The target is an AlpA family transcriptional regulator from Nitrosomonadaceae, possibly a single domain of it.

Target sequence: MTISDDKLLRKKGVADMLGFSRHTLGRIMKRDPTFPRFIELAPGIRMVQAREIRIWIARKELEARERSGGAHSDTN

Starting nanobody, numbered sequentially along the chain: QVQLQESGGGLVQAGGSLRLSCAASGRSISSYIMGWFRQAPGKEREFVAAVIGDDDYTYNADSVKGRFTISRDNAKNTVSLQMNSLKPEDTAVYYCAALDVSLDNLKITYYWGQGTQVTVSS

Backbone model:
């Protein structure tokens, strides 16, 4: 099943998706200002769209390549 | 599967400009992160520029910042690279790329075009 870009995720869902503990994700969120912001949809309900996480992963890849100009890892 | 075809390469004098185009078919480019890479003889393929997101946020390698501009046209399913102030060291085969990020396994897959030659004479 493909995760829909519009699906809303809580912090635990994001941590599970990325393979991190919630503690580890919390440290990343504090250190990395580019990490997507959770939006408060109702009191105590903070969520982020899956597409924002997908974009953040791509941003990290591109930032690494931007600095190094490194070779790709996939097929030619 | 997306298929990519580059065009617009050629011979240009140093200081000149050239505009590359990449036509995509099979799928909409709005589903991908689109970019340009280049490969000079004897060197590894290197990142040039990319565009991402609904707001067309762009990334550029340090070596081309201020000189190259990537853009995309979702209606025409094309991505372009405007190359200004060209230098002999920009000589390379330029490849269009589509990047697909899978959240299921956190894999980034690259789909490549065939490449177009850019030669900058001094």
């Amino acid at each position: 099943m493909t995760i829909s870009d519009d699906k809303l995720l809580r912090k635990k869902g994001v941590a599970d998706m990325l393979g991190f503990s919630r503690h580890t994700l919390g440290r990343i969120m504090k250190r990395d200002p580019t990490f997507p912001r959770f939006i408060e949809l109702a009191p105590g309900i903070r969520m982020v769209q899956a597409r924002e996480i997908r974009i953040w992963i791509a941003r990290k890849e591109l930032e690494a390549r931007e600095r190094s100009g490194g070779a790709h890892s996939d097929t030619n | 599967q997306v298929q990519l075809q580059e065009s617009g390469g050629g011979l240009v004098q140093a200081g000149g400009s050239l505009r590359l185009s990449c036509a995509a078919s099979g799928r909409s480019i709005s589903s991908y992160i689109m970019g340009w890479f280049r490969q000079a003889p004897g060197k590894e393929r290197e990142f040039v520029a990319a565009v991402i997101g609904d707001d067309d946020y762009t990334y550029n390698a340090d070596s081309v910042k201020g000189r190259f501009t990537i853009s995309r046209d979702n209606a025409k399913n094309t991505v372009s690279l405007q190359m200004n102030s060209l230098k002999p060291e920009d000589t390379a085969v330029y490849y269009c790329a589509a990047l697909d990020v899978s959240l299921d396994n956190l894999k980034i897959t690259y789909y490549w075009g065939q490449g177009t030659q850019v030669t900058v004479s001094s």

All structures and effects on affinity described here are computed predictions, not measurements.

## Trial 1: L99→K

L99 lies in the binder's CDR3. The starting design, which is the first reference, has no reliable pose on the target, so this leucine has no known partners. With lysine, predicted affinity decreases. The variant's placement is also uncertain, leaving no contacts to explain the drop.

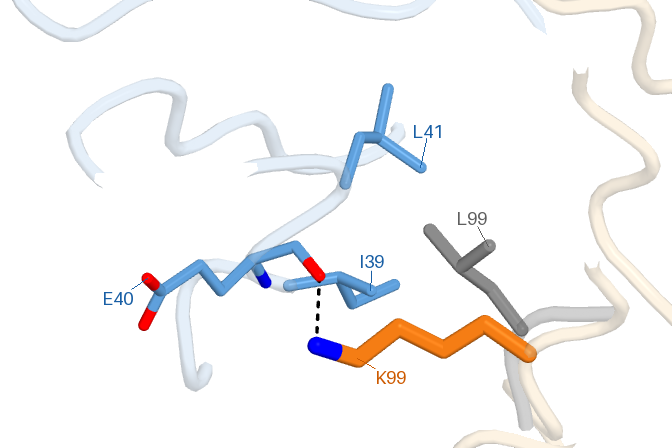
L99→K near target I39, E40 and L41, with the two binders superimposed, the old side chain gray, the new one orange and target residues blue. The close-ups each come from a single predicted structure, whose polar contacts are dashed; a bond that most other predictions lack is treated as absent in the text.

## Trial 2: I52→W

I52, in CDR2, likewise has no assignable contacts. Replacing it with tryptophan leaves predicted affinity about the same. The larger ring does not settle the binder onto the target, and the reference stays as it is.

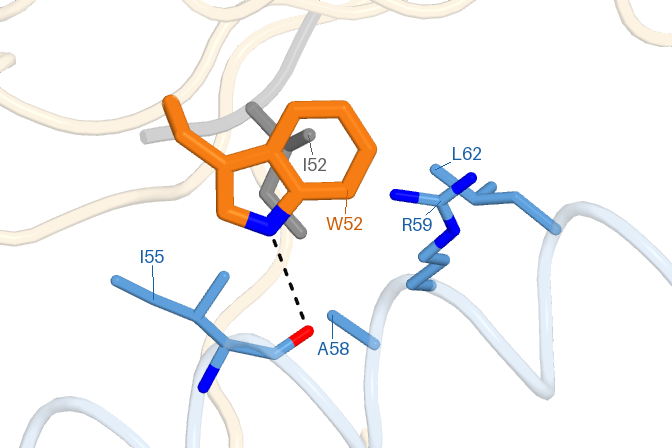
I52→W with target I55, A58, R59 and L62.

## Trial 3: I108→R

This mutation puts a long, positive side chain in place of a CDR3 isoleucine whose partners are unresolved. It is expected to reduce affinity. The pose remains uncertain, so the structure offers no reason.

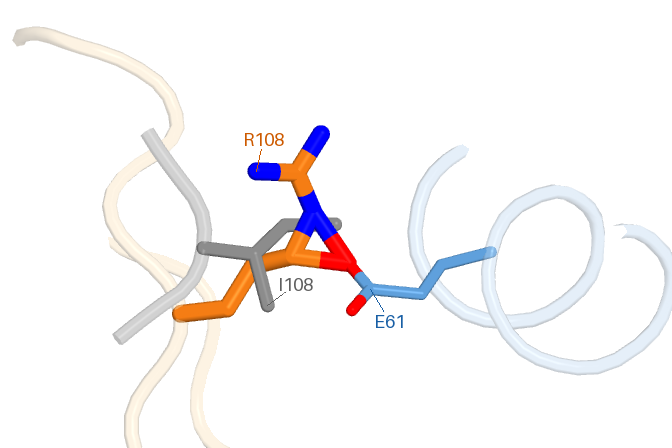
I108→R with target E61.

## Trial 4: D55→S

Binder D55, also without known contacts, is the middle of three consecutive aspartates in CDR2. Serine here is expected to enhance affinity, and D55→S is carried forward.

The binder now has a defined pose, although S55 itself makes no consistent contact with the target. The benefit may be indirect, perhaps from easing charge repulsion within the loop.

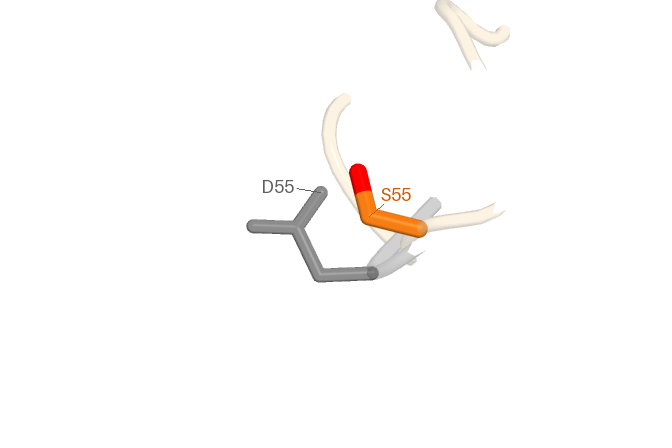
D55→S with the two binders superimposed and no target residue near enough to draw.

## Trial 5: L103→N

In the new reference, CDR3 residue L103 rests against target M17, A50 and R54. Predicted affinity decreases sharply with asparagine, and the pose is no longer reliable. Asparagine is close to leucine in size, but its polar amide is probably a poor partner for methionine, alanine and the hydrocarbon part of an arginine.

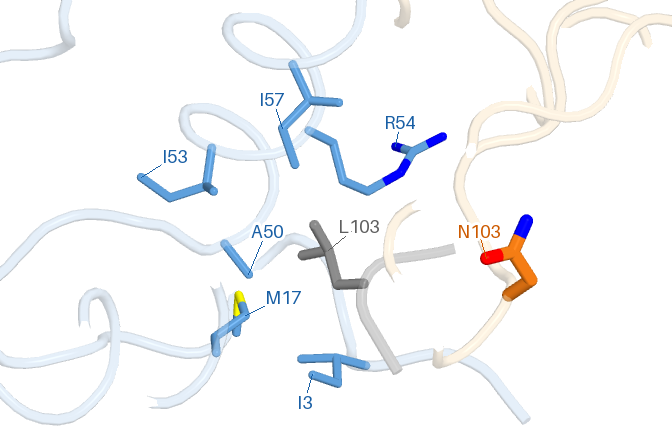
L103→N, overlaid on the reference pose, with target I3, M17, A50, I53, R54 and I57.

## Trial 6: L103→G

Glycine removes the side chain that binder L103 lays against target M17, A50 and R54. This is expected to reduce affinity greatly. Again the binder cannot be placed with confidence. Glycine likely leaves the patch uncovered and loosens the loop, so avoiding a polar group is not enough.

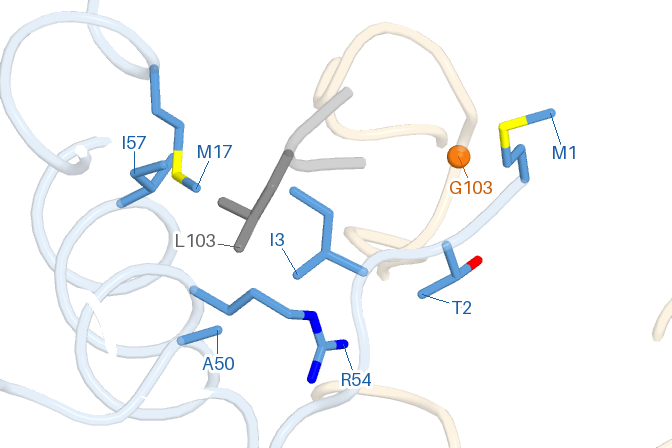
L103→G, overlaid on the reference pose, with target M1, T2, I3, M17, A50, R54 and I57.

## Trial 7: I52→N

Binder I52 touches target I55 in the reference. With asparagine, predicted affinity decreases and the pose becomes uncertain. An amide beside the target's isoleucine plausibly gives up a hydrophobic contact without finding a hydrogen-bond partner.

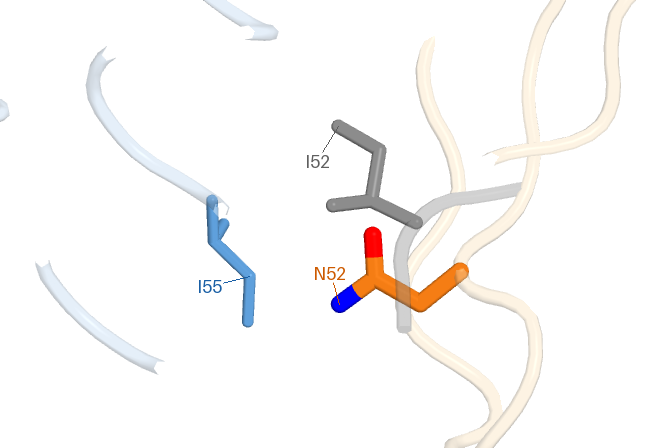
I52→N, overlaid on the reference pose, with target I55.

## Trial 8: I108→F

Binder I108 sits against target I57 and E61. Phenylalanine causes a large decrease in predicted affinity, and no dependable pose remains. Since it is hydrophobic too, shape is the likelier problem. Together with the arginine result, this suggests that the position suits a compact aliphatic group.

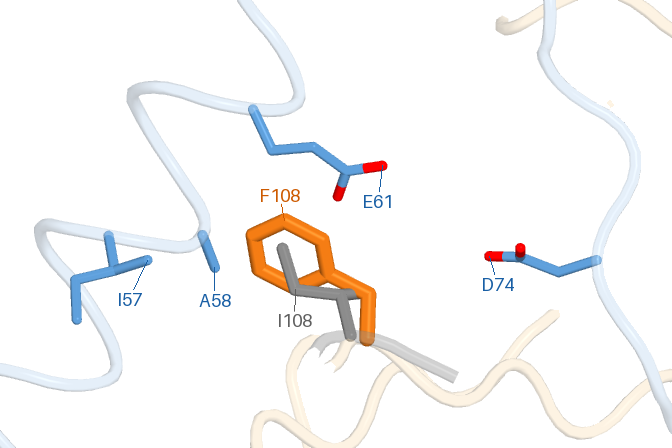
I108→F with target I57, A58, E61 and D74.

## Trial 9: Y110→R

Y110, in CDR3, hydrogen-bonds to target E61 and lies against both E61 and R65. Arginine is expected to reduce affinity substantially, and the modelled placement becomes unreliable. It could in principle pair with E61, but it removes the aromatic surface and brings a positive charge near R65, which may outweigh any attraction.

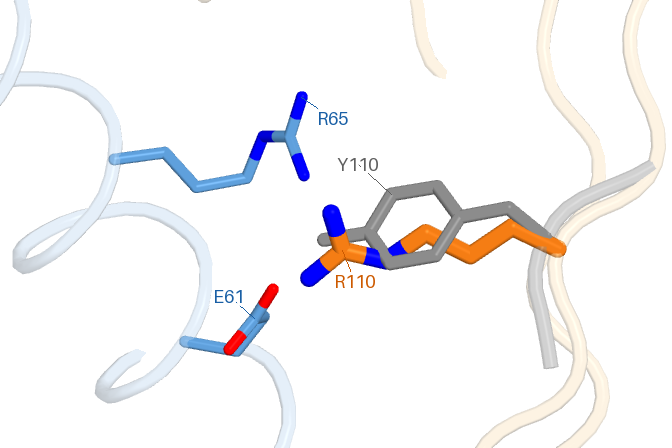
Y110→R, overlaid on the reference pose, with target E61 and R65.

## Trial 10: V101→Y

CDR3 residue V101 contacts target R54 and I57, and also forms a backbone hydrogen bond with R54. On mutation to tyrosine, predicted affinity decreases steeply. The variant has no settled pose. A backbone bond requires close approach, which a bulky ring may prevent.

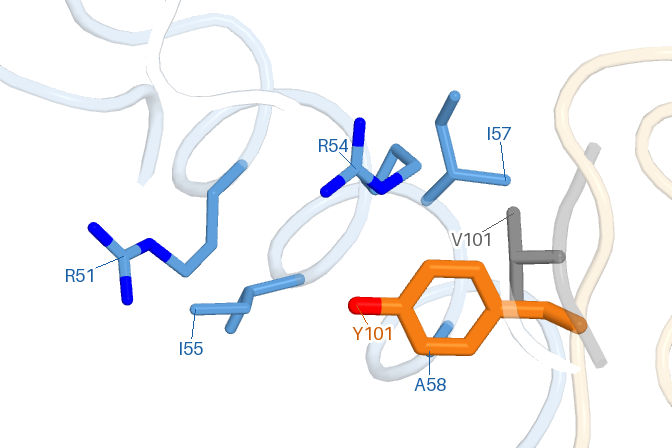
V101→Y with target R51, R54, I55, I57 and A58.

## Trial 11: V101→E

Glutamate replaces the same valine, which lies against target R54 and I57. A large decrease in affinity is predicted, and the pose is again lost despite the chance of a salt bridge to R54. Both substitutes are longer and more polar than valine, so the site probably needs a small nonpolar side chain.

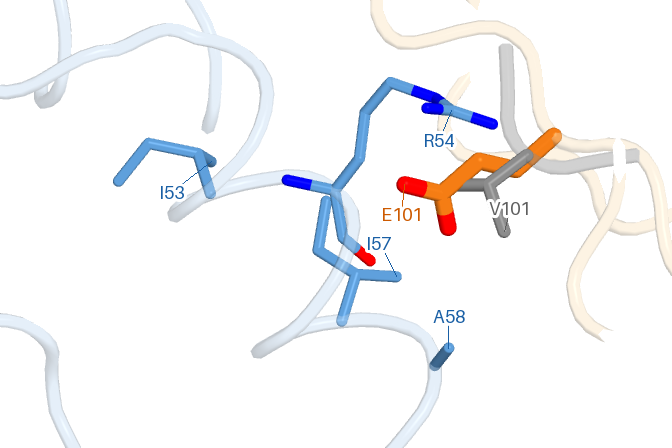
V101→E, overlaid on the reference pose, with target I53, R54, I57 and A58.

## Trial 12: S55→V

Binder S55 has no lasting contact with the target. Predicted affinity increases with valine, and this variant becomes the reference.

V55 makes no consistent contact either, but its neighbor, binder D54, gains a salt bridge to target R51. The β-branched valine may restrict the loop in a way that presents D54 better. Both gains at this position thus appear to be indirect.

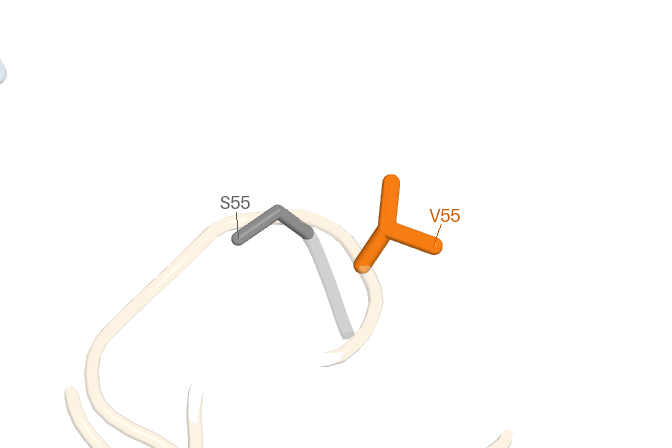
S55→V, with no target residue near enough to draw.

## Trial 13: Y57→F

Y57, in CDR2, leans on target I55 and hydrogen-bonds to target R59. Phenylalanine, which lacks only the hydroxyl, is expected to reduce affinity. F57 lies against R59, but the hydrogen bond and the I55 contact are gone. The hydroxyl seems both to supply a polar interaction and to position the ring.

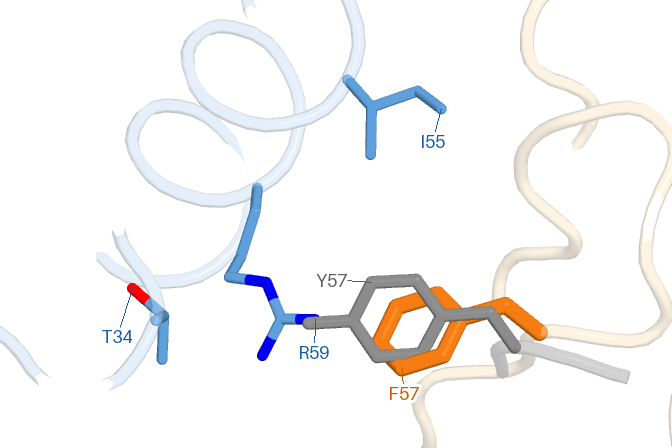
Y57→F with target T34, I55 and R59.

## Trial 14: L103→W

Tryptophan enlarges the binder side chain that meets target M17, A50 and R54. Predicted affinity decreases markedly, with no trustworthy pose left. The indole is probably too large for the space. With polar, absent and bulky side chains all faring poorly, the patch appears to select for both leucine's size and its hydrophobicity.

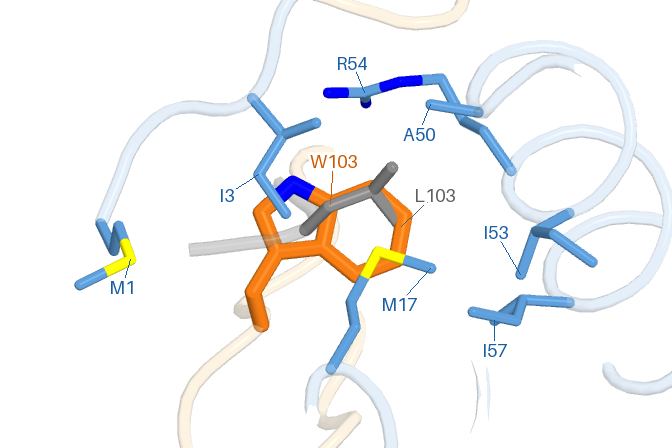
L103→W with target M1, I3, M17, A50, I53, R54 and I57.

## Trial 15: I33→L

I33, in CDR1, contacts target A58. Its isomer leucine is expected to reduce affinity.

L33 reaches target A58, R59 and L62, and binder F37 gains contact with L62. However, binder Y57 loses its contact with target I55, and binder Y59 its contact with L62. The changed branching seems to rearrange the packing at the expense of the two tyrosines, and the added contacts do not compensate.

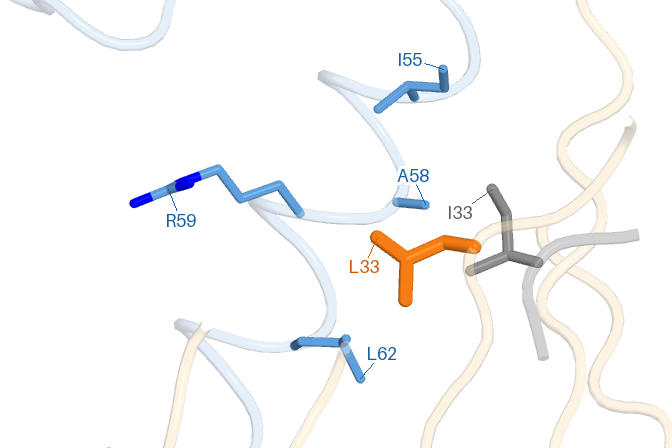
I33→L with target I55, A58, R59 and L62.

## Trial 16: Y59→D

Binder Y59, in CDR2, covers target L62 and E63 and hydrogen-bonds to E66. With aspartate, predicted affinity decreases sharply.

Those interactions disappear, and D59 places a negative charge close to target E63. Binder Y57 picks up packing against target R59, but lost aromatic surface and charge repulsion probably dominate.

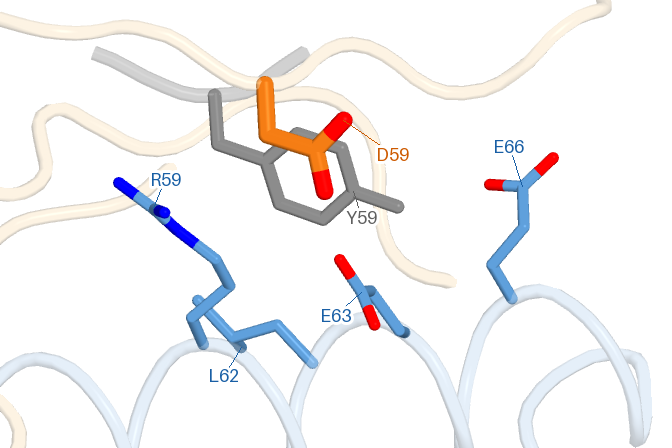
Y59→D with target R59, L62, E63 and E66.

## Trial 17: I52→P

In the current reference, binder I52 touches target I55 and R59. Proline is expected to reduce affinity greatly, and the pose becomes uncertain. It has less reach, lacks a backbone NH and restricts backbone angles, so it may distort CDR2 as well as shed contacts.

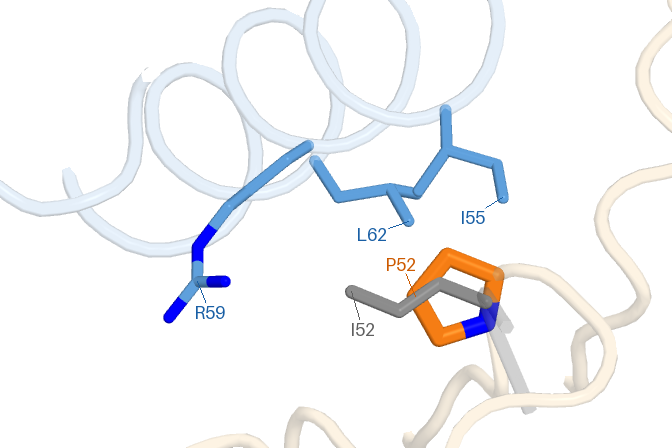
I52→P with target I55, R59 and L62.

## Trial 18: L99→D

Binder L99 only grazes target L62. Aspartate brings a large decrease in predicted affinity and leaves the placement unresolved. So slight a contact does not explain the size of the effect. Since lysine was also unfavorable, the leucine may support the shape of CDR3 in a spot that tolerates charge poorly.

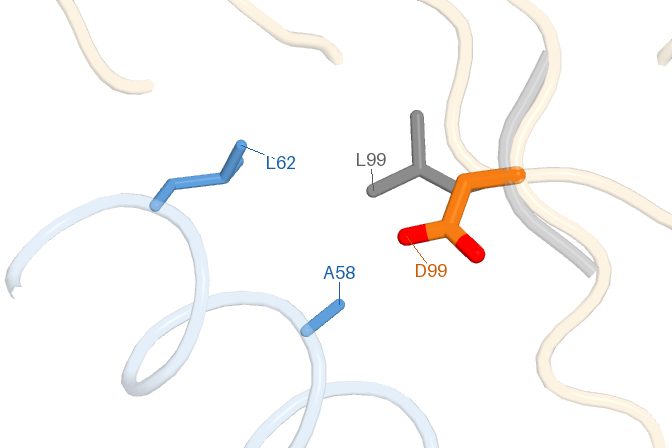
L99→D, with the two binders superimposed, near target A58 and L62.

## Trial 19: I52→L

Leucine moves the branch point of binder I52, the side chain that contacts target I55 and R59. Predicted affinity increases, and the mutation is kept.

L52 retains the contact with R59 but not with I55, so the contacts alone do not explain the gain. Leucine may simply fit more comfortably along the arginine, while keeping the hydrophobic character that asparagine lacks and the backbone freedom that proline removes.

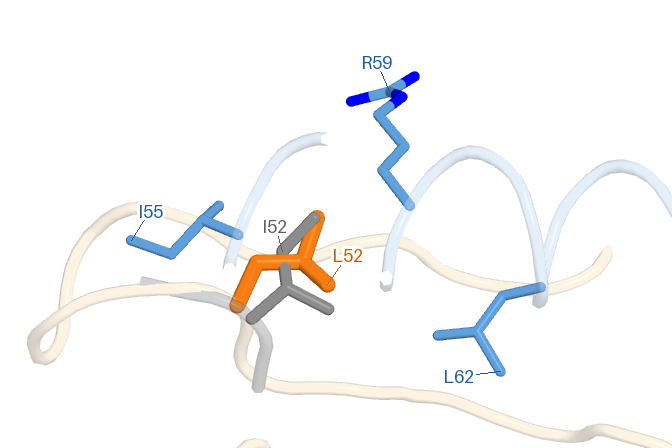
I52→L with target I55, R59 and L62.

## The resulting design

The best design carries I52→L/D55→V, with position 55 reached by way of serine. Its predicted affinity is far higher than that of the starting design, and its interface is modelled with moderate confidence.

Final sequence: QVQLQESGGGLVQAGGSLRLSCAASGRSISSYIMGWFRQAPGKEREFVAAVLGDVDYTYNADSVKGRFTISRDNAKNTVSLQMNSLKPEDTAVYYCAALDVSLDNLKITYYWGQGTQVTVSS

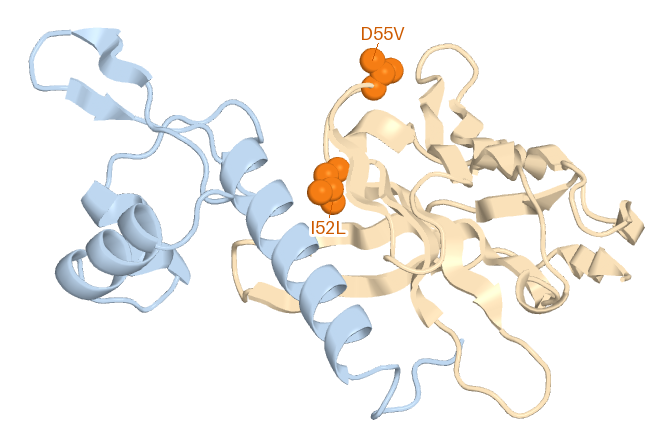
The whole final complex, with the target pale blue, the binder pale orange and the side chains that differ from the start as orange spheres.

## What the target wants from a binder

The predictions favor a binder that follows the target's helical surface from A50 to E66 and also covers M17 and L18. In CDR3, they favor aliphatic side chains of closely matched size: L103 against target M17, A50 and R54, V101 against R54 and I57, and I108 against I57 and E61. In CDR1, isoleucine is preferred to leucine at position 33, over target A58.

Tyrosines suit the charged parts of this surface, where they combine packing with hydrogen bonds. Binder Y57 bonds to target R59, Y59 to E66, and Y110 to E61 and R65. Elsewhere in CDR2, the predictions favor leucine at 52, against target R59, and valine over serine or aspartate at 55, which makes no steady contact.

Binder L106 on target L18, and framework residues F37, E44, F47 and D62 on target R65, G70, L62 and E66 respectively, complete the modelled interface. None was mutated, so their importance is untested.

The predictions argue against aromatic bulk at binder positions 101, 103 and 108, asparagine or glycine at 103, asparagine or proline at 52, and loss of the hydroxyl at 57. They also disfavor the charges tried at 59, 99, 101, 108 and 110, even where an oppositely charged target residue lies nearby.